The target is a DUF1508 domain-containing protein from Burkholderiales.

Target sequence: MIVRFNIDPFEDGQFEYRVTHEGEDLFADAGLSGIEECIAAATDGLGRDAVAAEVAYKGIVSGTYALASLALVSAQIAEHALQTTTAIEEVSHTRDADS

Starting antibody Fv, numbered sequentially along each chain: VH: EVKLHQSGAELVNPGASVKISCKAPGYKYIMPYSEWVKQRPGHGLEWIGEIDEKSGSTNYNEKFKDKATFTADTSSNTAYMQLSSLTSDDSAVYYCAKPGYWYWGQGTTVTVSS VL: DIELTQSPSSMYASLGERVTITCKASQDIINYLNWFQQKPGKSPKTLIYHASYLLDGVPSRFSGSGSGQDYSLIISSLEFEDMGIYYCLQRDSLPDTFGGGTKLELK

In silico complex, binder last:
Amino acid sequence: MIVRFNIDPFEDGQFEYRVTHEGEDLFADAGLSGIEECIAAATDGLGRDAVAAEVAYKGIVSGTYALASLALVSAQIAEHALQTTTAIEEVSHTRDADS
Amino acid sequence: EVKLHQSGAELVNPGASVKISCKAPGYKYIMPYSEWVKQRPGHGLEWIGEIDEKSGSTNYNEKFKDKATFTADTSSNTAYMQLSSLTSDDSAVYYCAKPGYWYWGQGTTVTVSS
Amino acid sequence: DIELTQSPSSMYASLGERVTITCKASQDIINYLNWFQQKPGKSPKTLIYHASYLLDGVPSRFSGSGSGQDYSLIISSLEFEDMGIYYCLQRDSLPDTFGGGTKLELK
């Protein structure tokens, strides 16, 4: 089973995550201190049949990762998720301003 | 904070069975499977097994496969563990927990009398 | 089964002391290791997940480190409320297994 980690900003500089499969919510939590912590927490809570997760920050997908990568390199995955979303948002702002 | 609520203490005779309940809050998505753990003085903590409450799929520690039976009621967000053919070795505190053990029940003490 | 060997099994420490508790796994568990605390008569409370991440509300004096087979829980400056028993847990391979515990007492 391949799930999606949906990570979003939450109150006061905190973050939340929702883990979904084929659009169905499986589990969620909030009040985490960062994107990396959301990835680590969601990974820790996965069921035995999950083999990989797609990581999305603010609705923007940055990659799909096997469990071992989610477990060992969550910091790099989080940084890539932040950079991908930031780049897309900058392009969107530039297009809106030019139009 | 999420709290799991377990059924109360049990005093039972040898050879009897007991069924422990574990209820999760119903207003937030929580991983649908539950872990069960045994704690006795001098024996530490032992994993009994788990149930995926959505599918009914189970994993039992081989040590407990003939002792414990897991069931669930998804409509009430409640998991159950039945312990059968009780002996004095089954006297313990039993915990339920959600995956990652982030959320623990308060424990259920089972005492098997002589 | 993956064996988790905790050291020490018990210890005395003074307030303000740095405390280190270790957990050695019989194989690589790729950071699938949690630490939790249990006070007398209470249910366990998870402190650290995935080797090094603190749960929300856990004091910053707690930290986790390690990888592969060797993991540590560190209390940078011991406080009175930190007395209790500390356990490690692995979820990398079935069955889930627990360390034997480390009882931490005030000197």

Every structure and binding outcome here is predicted by computation, and none has been measured.

The first step pairs heavy Y103F with light L94R. Heavy Y103 hydrogen-bonds to target D29, and light L94 rests against target R48. Relative to the starting design, the pair is likely detrimental to binding, and it is dropped. No reliable pose emerges, but phenylalanine lacks the hydroxyl for that bond, and the new arginine may repel target R48.

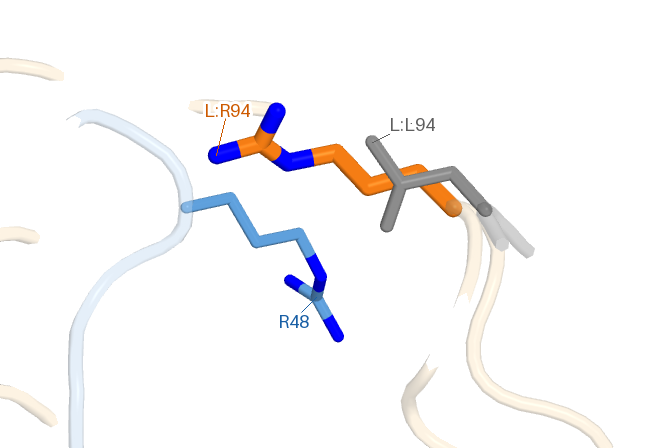
Light L94R beside target R48, with the old side chain gray, the new one orange and the target residue blue. Dashes in these pictures mark polar contacts in a single prediction; the discussion ignores those that don't recur across predictions.

Next come heavy Y29W, P99L and W102H with light R91S. Heavy Y29 grazes target A28, heavy P99 lies on target G45, and heavy W102 meets target A41 and hydrogen-bonds to D44. Light R91 hydrogen-bonds with target D44 and R48. According to the structural model, the set sharply decreases binding, so the start stands. The pose is uncertain, though disturbing both partners of target D44 is a plausible cause.

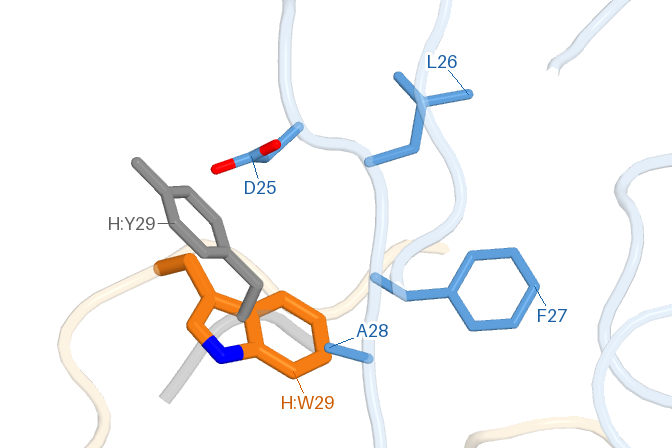
Heavy Y29W, overlaid on the earlier pose, near target F27 and A28.

Heavy M31V and W102R are then combined with light Y32H and N34K. Besides heavy W102, this replaces light Y32, which sits against target T43 and A71, and two residues that only brush target F27 and D44. The binder is now predicted to bind far less readily, and the set is discarded. With no dependable pose, one can only suspect that trading large aromatics for more polar groups costs packing against the target's helices.

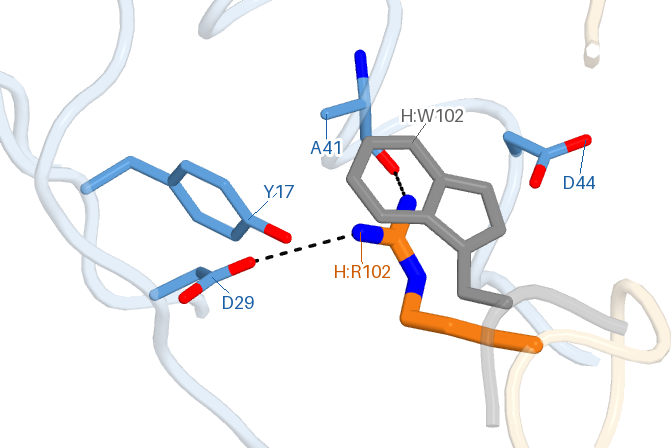
Heavy W102R among target Y17, D29, A41 and D44.

Another step makes heavy Y29L and N59F with light N31Y and H50Y. The old heavy residues skim target A28 and R48, light N31 touches target L72, and light H50 contacts target A71 and hydrogen-bonds to its backbone. Introducing these mutations greatly lowers predicted affinity, and none is kept. The complex cannot be placed reliably; two bulky tyrosines may crowd this helix and forfeit the backbone bond.

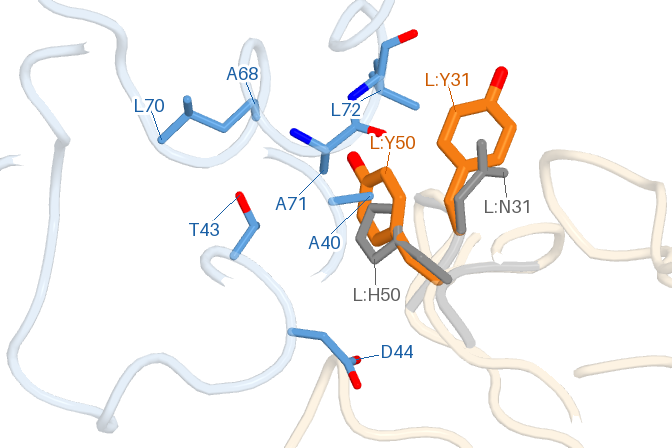
Light H50Y and N31Y, overlaid on the earlier pose, near target D44, A71 and L72.

Light R91Y and L94Y both alter CDR-L3. Light R91 hydrogen-bonds to the backbone of target D44 and, through its own backbone, to target R48, which light L94 also touches. The pair is likely very detrimental to binding and is set aside. No trustworthy pose shows why, although two rings may be hard to fit around target R48.

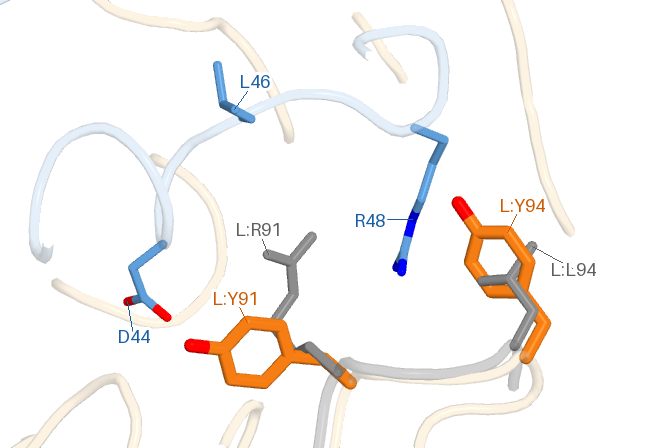
Light R91Y and L94Y, overlaid on the earlier pose, with target D44, L46 and R48.

Heavy Y29A now joins light N31R, Y53D and L94H. Light Y53 lies across target E36 and A40 and hydrogen-bonds to the glutamate, while the others neighbor target A28, L72 and R48. The model indicates a steep fall in binding, leaving the start as the best design so far. New contacts are uncertain, but aspartate removes a broad ring and would bring negative charge toward target E36 and E37.

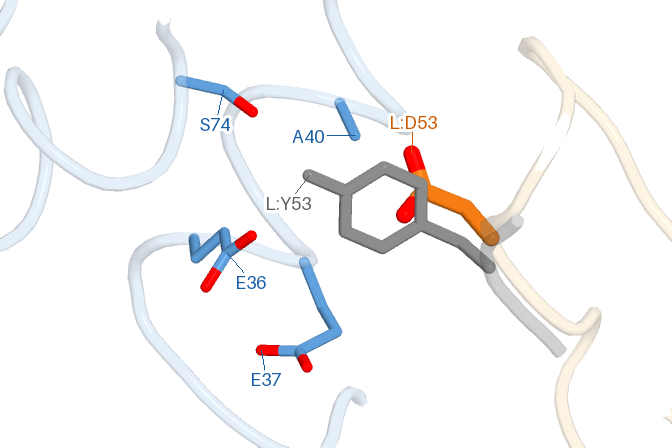
Light Y53D, overlaid on the earlier pose, facing target E36, E37 and A40.

Heavy Y29F and light Y53F each remove a hydroxyl, one from the ring skimming target A28 and one from the ring bonded to target E36. The binder is expected to bind more readily, and this becomes the best design so far. Heavy F29 settles onto target A28, light F53 covers target E36, E37 and A40, and heavy I30 gains contact with target D25 and L26. Better packing apparently outweighs the lost hydrogen bond, though neither mutation can be credited alone.

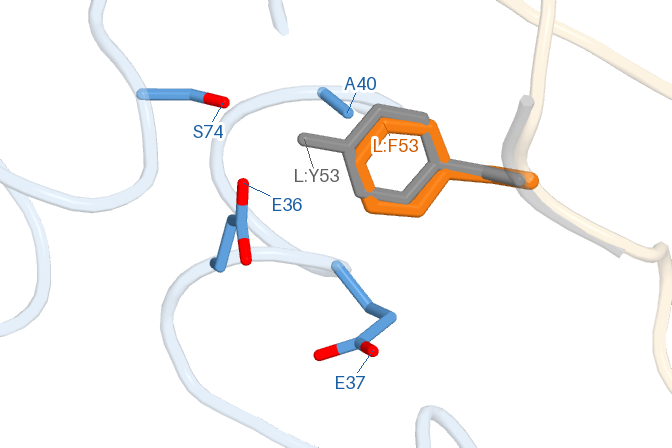
Light Y53F against target E36, E37 and A40.

On that background, heavy P99G and light F53R replace the proline on target G45 and the ring on target E36, E37 and A40. Introducing them lowers computed affinity sharply, so both are reverted. There is no reliable pose to inspect. Arginine might seem a natural partner for glutamates, but this patch may prefer a flat ring across its carbon atoms; the more flexible heavy loop could also contribute.

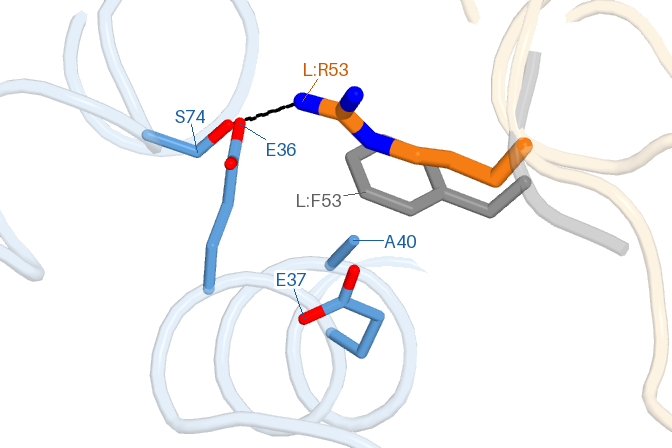
Light F53R near target E36, E37 and A40.

The next step is heavy N59G with light Y49F. Heavy N59 hardly reaches target R48, whereas light Y49, a framework residue, contacts target A40, A41 and D44 and hydrogen-bonds to the backbone of E37. The pair is likely detrimental relative to the best design so far and is not retained. Heavy G59 has no stable contact, and light F49 keeps only target A40 and A41. The lost bond may matter, as may a new approach between like charges, heavy D52 and target D49.

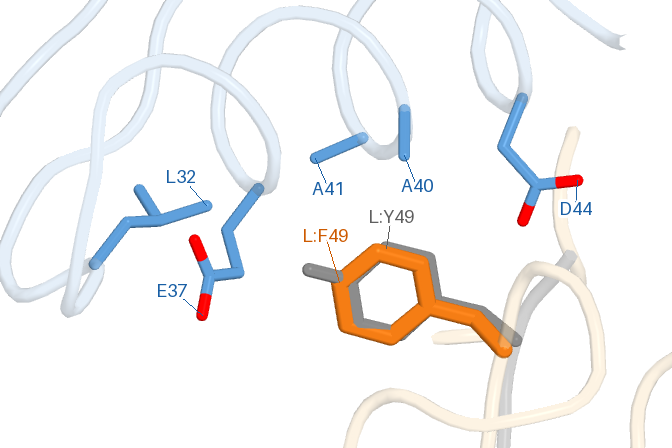
Light Y49F with target E37, A40, A41 and D44.

Heavy I30T and light Y32F change an isoleucine lying on target D25 and L26 and a tyrosine lying on target T43 and A71. According to the model, they greatly increase binding, and both are carried forward. Heavy T30 only brushes the target strand, while light F32 adds target L67 to its contacts and light I30 gains target A71. A more hydrophobic ring plausibly suits this leucine and alanine patch, although the threonine's share is unknown.

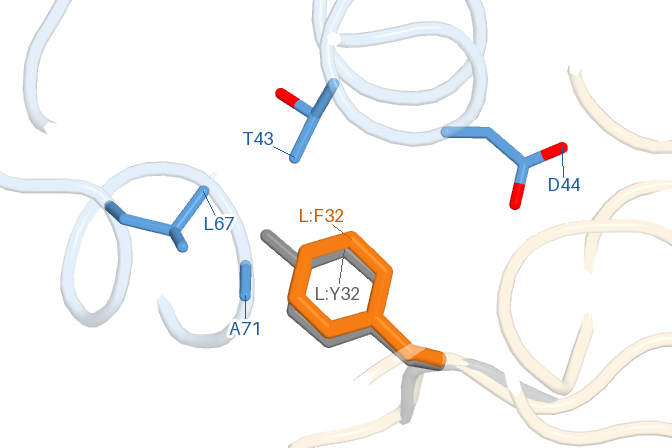
Light Y32F among target T43, D44, L67 and A71.

Light F32V and Y49Q then replace that ring and the one over target A40, A41 and D44. The binder is predicted to bind much less readily, so the rings stay. Light V32 loses steady contact, and light Q49 holds only target D44, with a hydrogen bond, while heavy W102 loses its own bond to that aspartate. The smaller side chains probably leave too much helical surface uncovered.

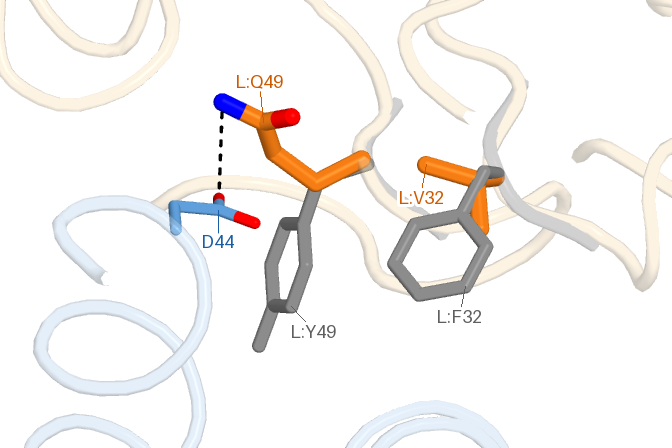
Light Y49Q and F32V with target D44, the old binder overlaid on the new pose.

Heavy P99H and light L94Y enlarge the residues touching target G45 and R48. Introducing them lowers predicted affinity, and they are dropped. Heavy H99 adds contact with target F27 and a hydrogen bond to target Y17, and light Y94 still meets target R48. However, hydrogen bonds from heavy Y103 to target D29 and from light N34 to target D44 disappear, suggesting that the local gains are paid for elsewhere.

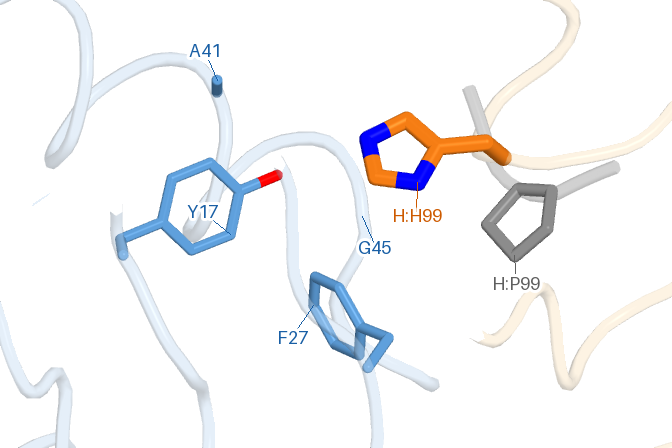
Heavy P99H among target Y17, F27, A41 and G45.

Light F53M and R91Y exchange the ring on target E36, E37 and A40 and the arginine bonded to the backbone of target D44. Together they are likely highly detrimental to binding, and neither survives. Light M53 touches only target E36, and although light Y91 hydrogen-bonds to target D44, the pose shifts and heavy-chain links to target E24 and D29 break. Either the missing ring or the added one could unseat the binder.

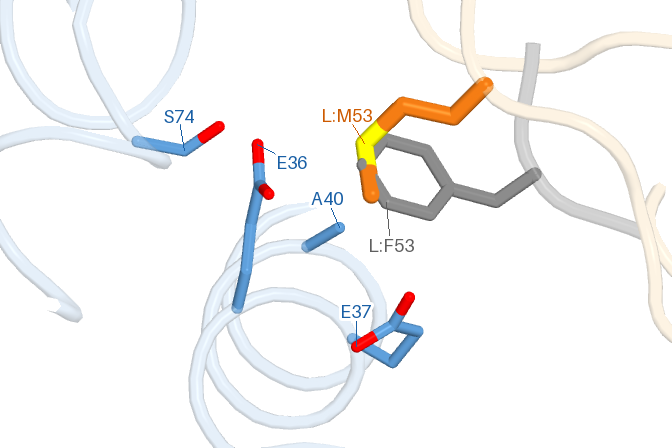
Light F53M beside target E36, E37 and A40.

Heavy K54R, P99G and W102K arrive with light R91H. Heavy K54 forms a salt bridge with target E24, heavy P99 and W102 cover target G45, A41 and D44, and light R91 bonds to target D44 while holding its charge near target R48. In the model, binding increases, making this the best design so far. Heavy R54 lies on target L26, heavy G99 skims target G45, and heavy K102 hydrogen-bonds to the backbone of target A41. Light H91 contacts target D44 and R48, and heavy Y27 gains bonds to target A28 and D29. A mostly neutral histidine may ease repulsion from target R48, but its effect is not isolated.

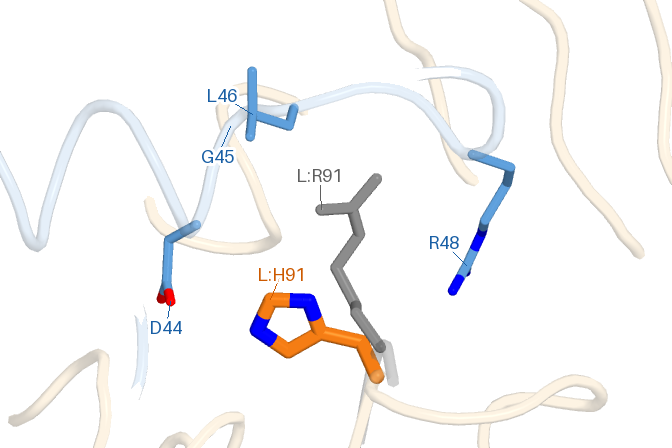
Light R91H near target D44, G45 and R48.

Light L55M and L94V alter one leucine with no stable target contact and another that touches target R48. The binder is expected to bind about as before, so the best design so far is unchanged. Light M55 stays out of steady contact and light V94 still meets target R48, which suggests that a smaller aliphatic group suffices there.

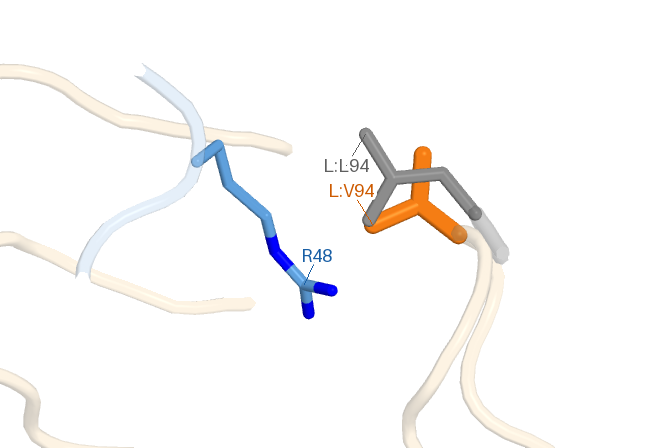
Light L94V beside target R48.

Heavy Y33N, E35D and N59D are tried with light H91D. Heavy Y33 covers target F27, L46 and G47, heavy E35 forms a salt bridge with target R48, heavy N59 grazes that arginine, and light H91 rests on target D44. Introducing the set greatly lowers modelled affinity, and it is rejected. Heavy N33 and D35 lose steady contact, heavy D59 remains marginal, and light D91 puts its charge near target D44. Repulsion and the lost salt bridge probably contribute, along with broken hydrogen bonds to the target strand.

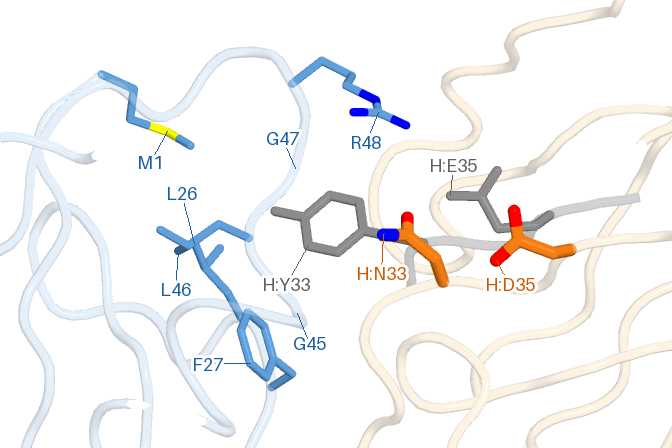
Heavy Y33N and E35D with target F27, L46, G47 and R48.

Heavy F29Y, T30P and G99K accompany light F53Y. Heavy F29 spans target A28 to A30, heavy T30 hydrogen-bonds to the backbone of target L26, heavy G99 skims target G45, and light F53 covers target E36, E37 and A40. The set is likely neutral for binding and is not adopted. Heavy Y29 keeps the same contacts, heavy P30 lies on target L26 and F27, heavy K99 forms a salt bridge with target D29, and light Y53 hydrogen-bonds to target E36. Bonds lost from heavy T30, heavy Y27 and light H50 may offset these gains.

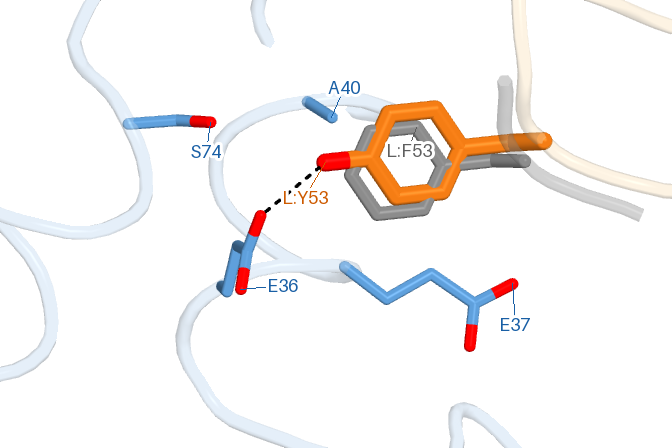
Light F53Y against target E36, E37 and A40.

Heavy M31F and Y33V come with light L55M and D92N. Heavy M31 only brushes target F27, whereas heavy Y33 covers target F27, L46 and G47. Light L55 has no stable contact, and light D92 grazes target R48. According to the model, binding increases, and the mutations are kept. Heavy F31 now presses against target F27 as heavy V33 recedes, while the two light positions engage no more than before. Heavy R54 gains target M1 and a salt bridge to target D49, though heavy Y27 loses its bonds to the strand. Relocating the ring within CDR-H1 may let the heavy chain sit more favorably.

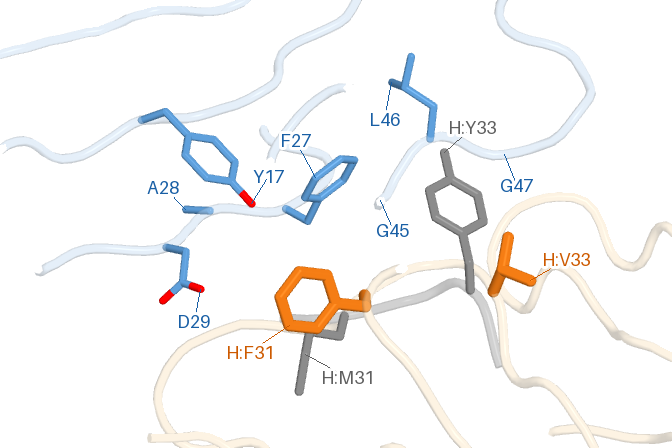
Heavy Y33V and M31F near target F27, L46 and G47.

That design is the best overall and is predicted to bind far better than the start, with a confidently modelled interface. It carries heavy Y29F, I30T, M31F, Y33V, K54R, P99G and W102K, and light Y32F, Y53F, L55M, R91H and D92N.

Final sequence: VH: EVKLHQSGAELVNPGASVKISCKAPGYKFTFPVSEWVKQRPGHGLEWIGEIDERSGSTNYNEKFKDKATFTADTSSNTAYMQLSSLTSDDSAVYYCAKGGYKYWGQGTTVTVSS VL: DIELTQSPSSMYASLGERVTITCKASQDIINFLNWFQQKPGKSPKTLIYHASFLMDGVPSRFSGSGSGQDYSLIISSLEFEDMGIYYCLQHNSLPDTFGGGTKLELK

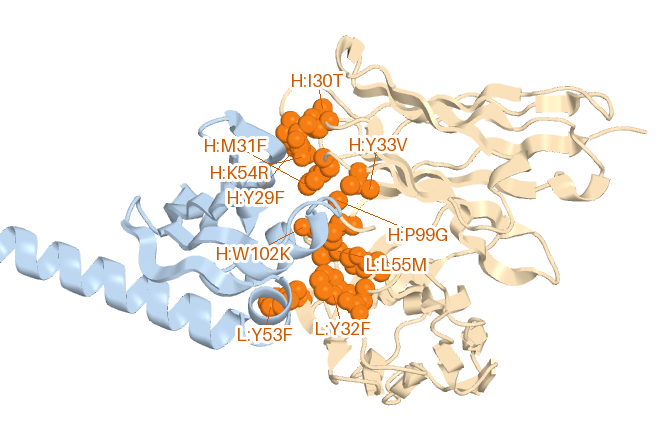
The final complex, with the target pale blue, the binder pale orange and side chains that differ from the start as orange spheres.

Because mutations always come in groups, preferences at single positions remain inferences. On the target's helices, the predictions favor rings: light F32 on target T43, L67 and A71, and phenylalanine or tyrosine at light 53 across target E36, E37 and A40. Light Y49 and H50 combine packing with hydrogen bonds, the first to target E37 and the second to target D44 and A71.

Around target R48, the predictions favor salt bridges from heavy E50 and light D96, an aliphatic residue at light 94, and histidine at light 91, which lies between that arginine and target D44. The rest of the favored interface has heavy F31 on target F27, heavy K102 and the hydroxyl of heavy Y103 at target D29, and heavy R54 paired with target D49.

The predictions disfavor designs that strip the rings from light 32, 49 or 53, put tyrosine or aspartate at light 91, or place arginine or a ring at light 94. They tend to reward a new contact only when the packing and bonds around it largely hold.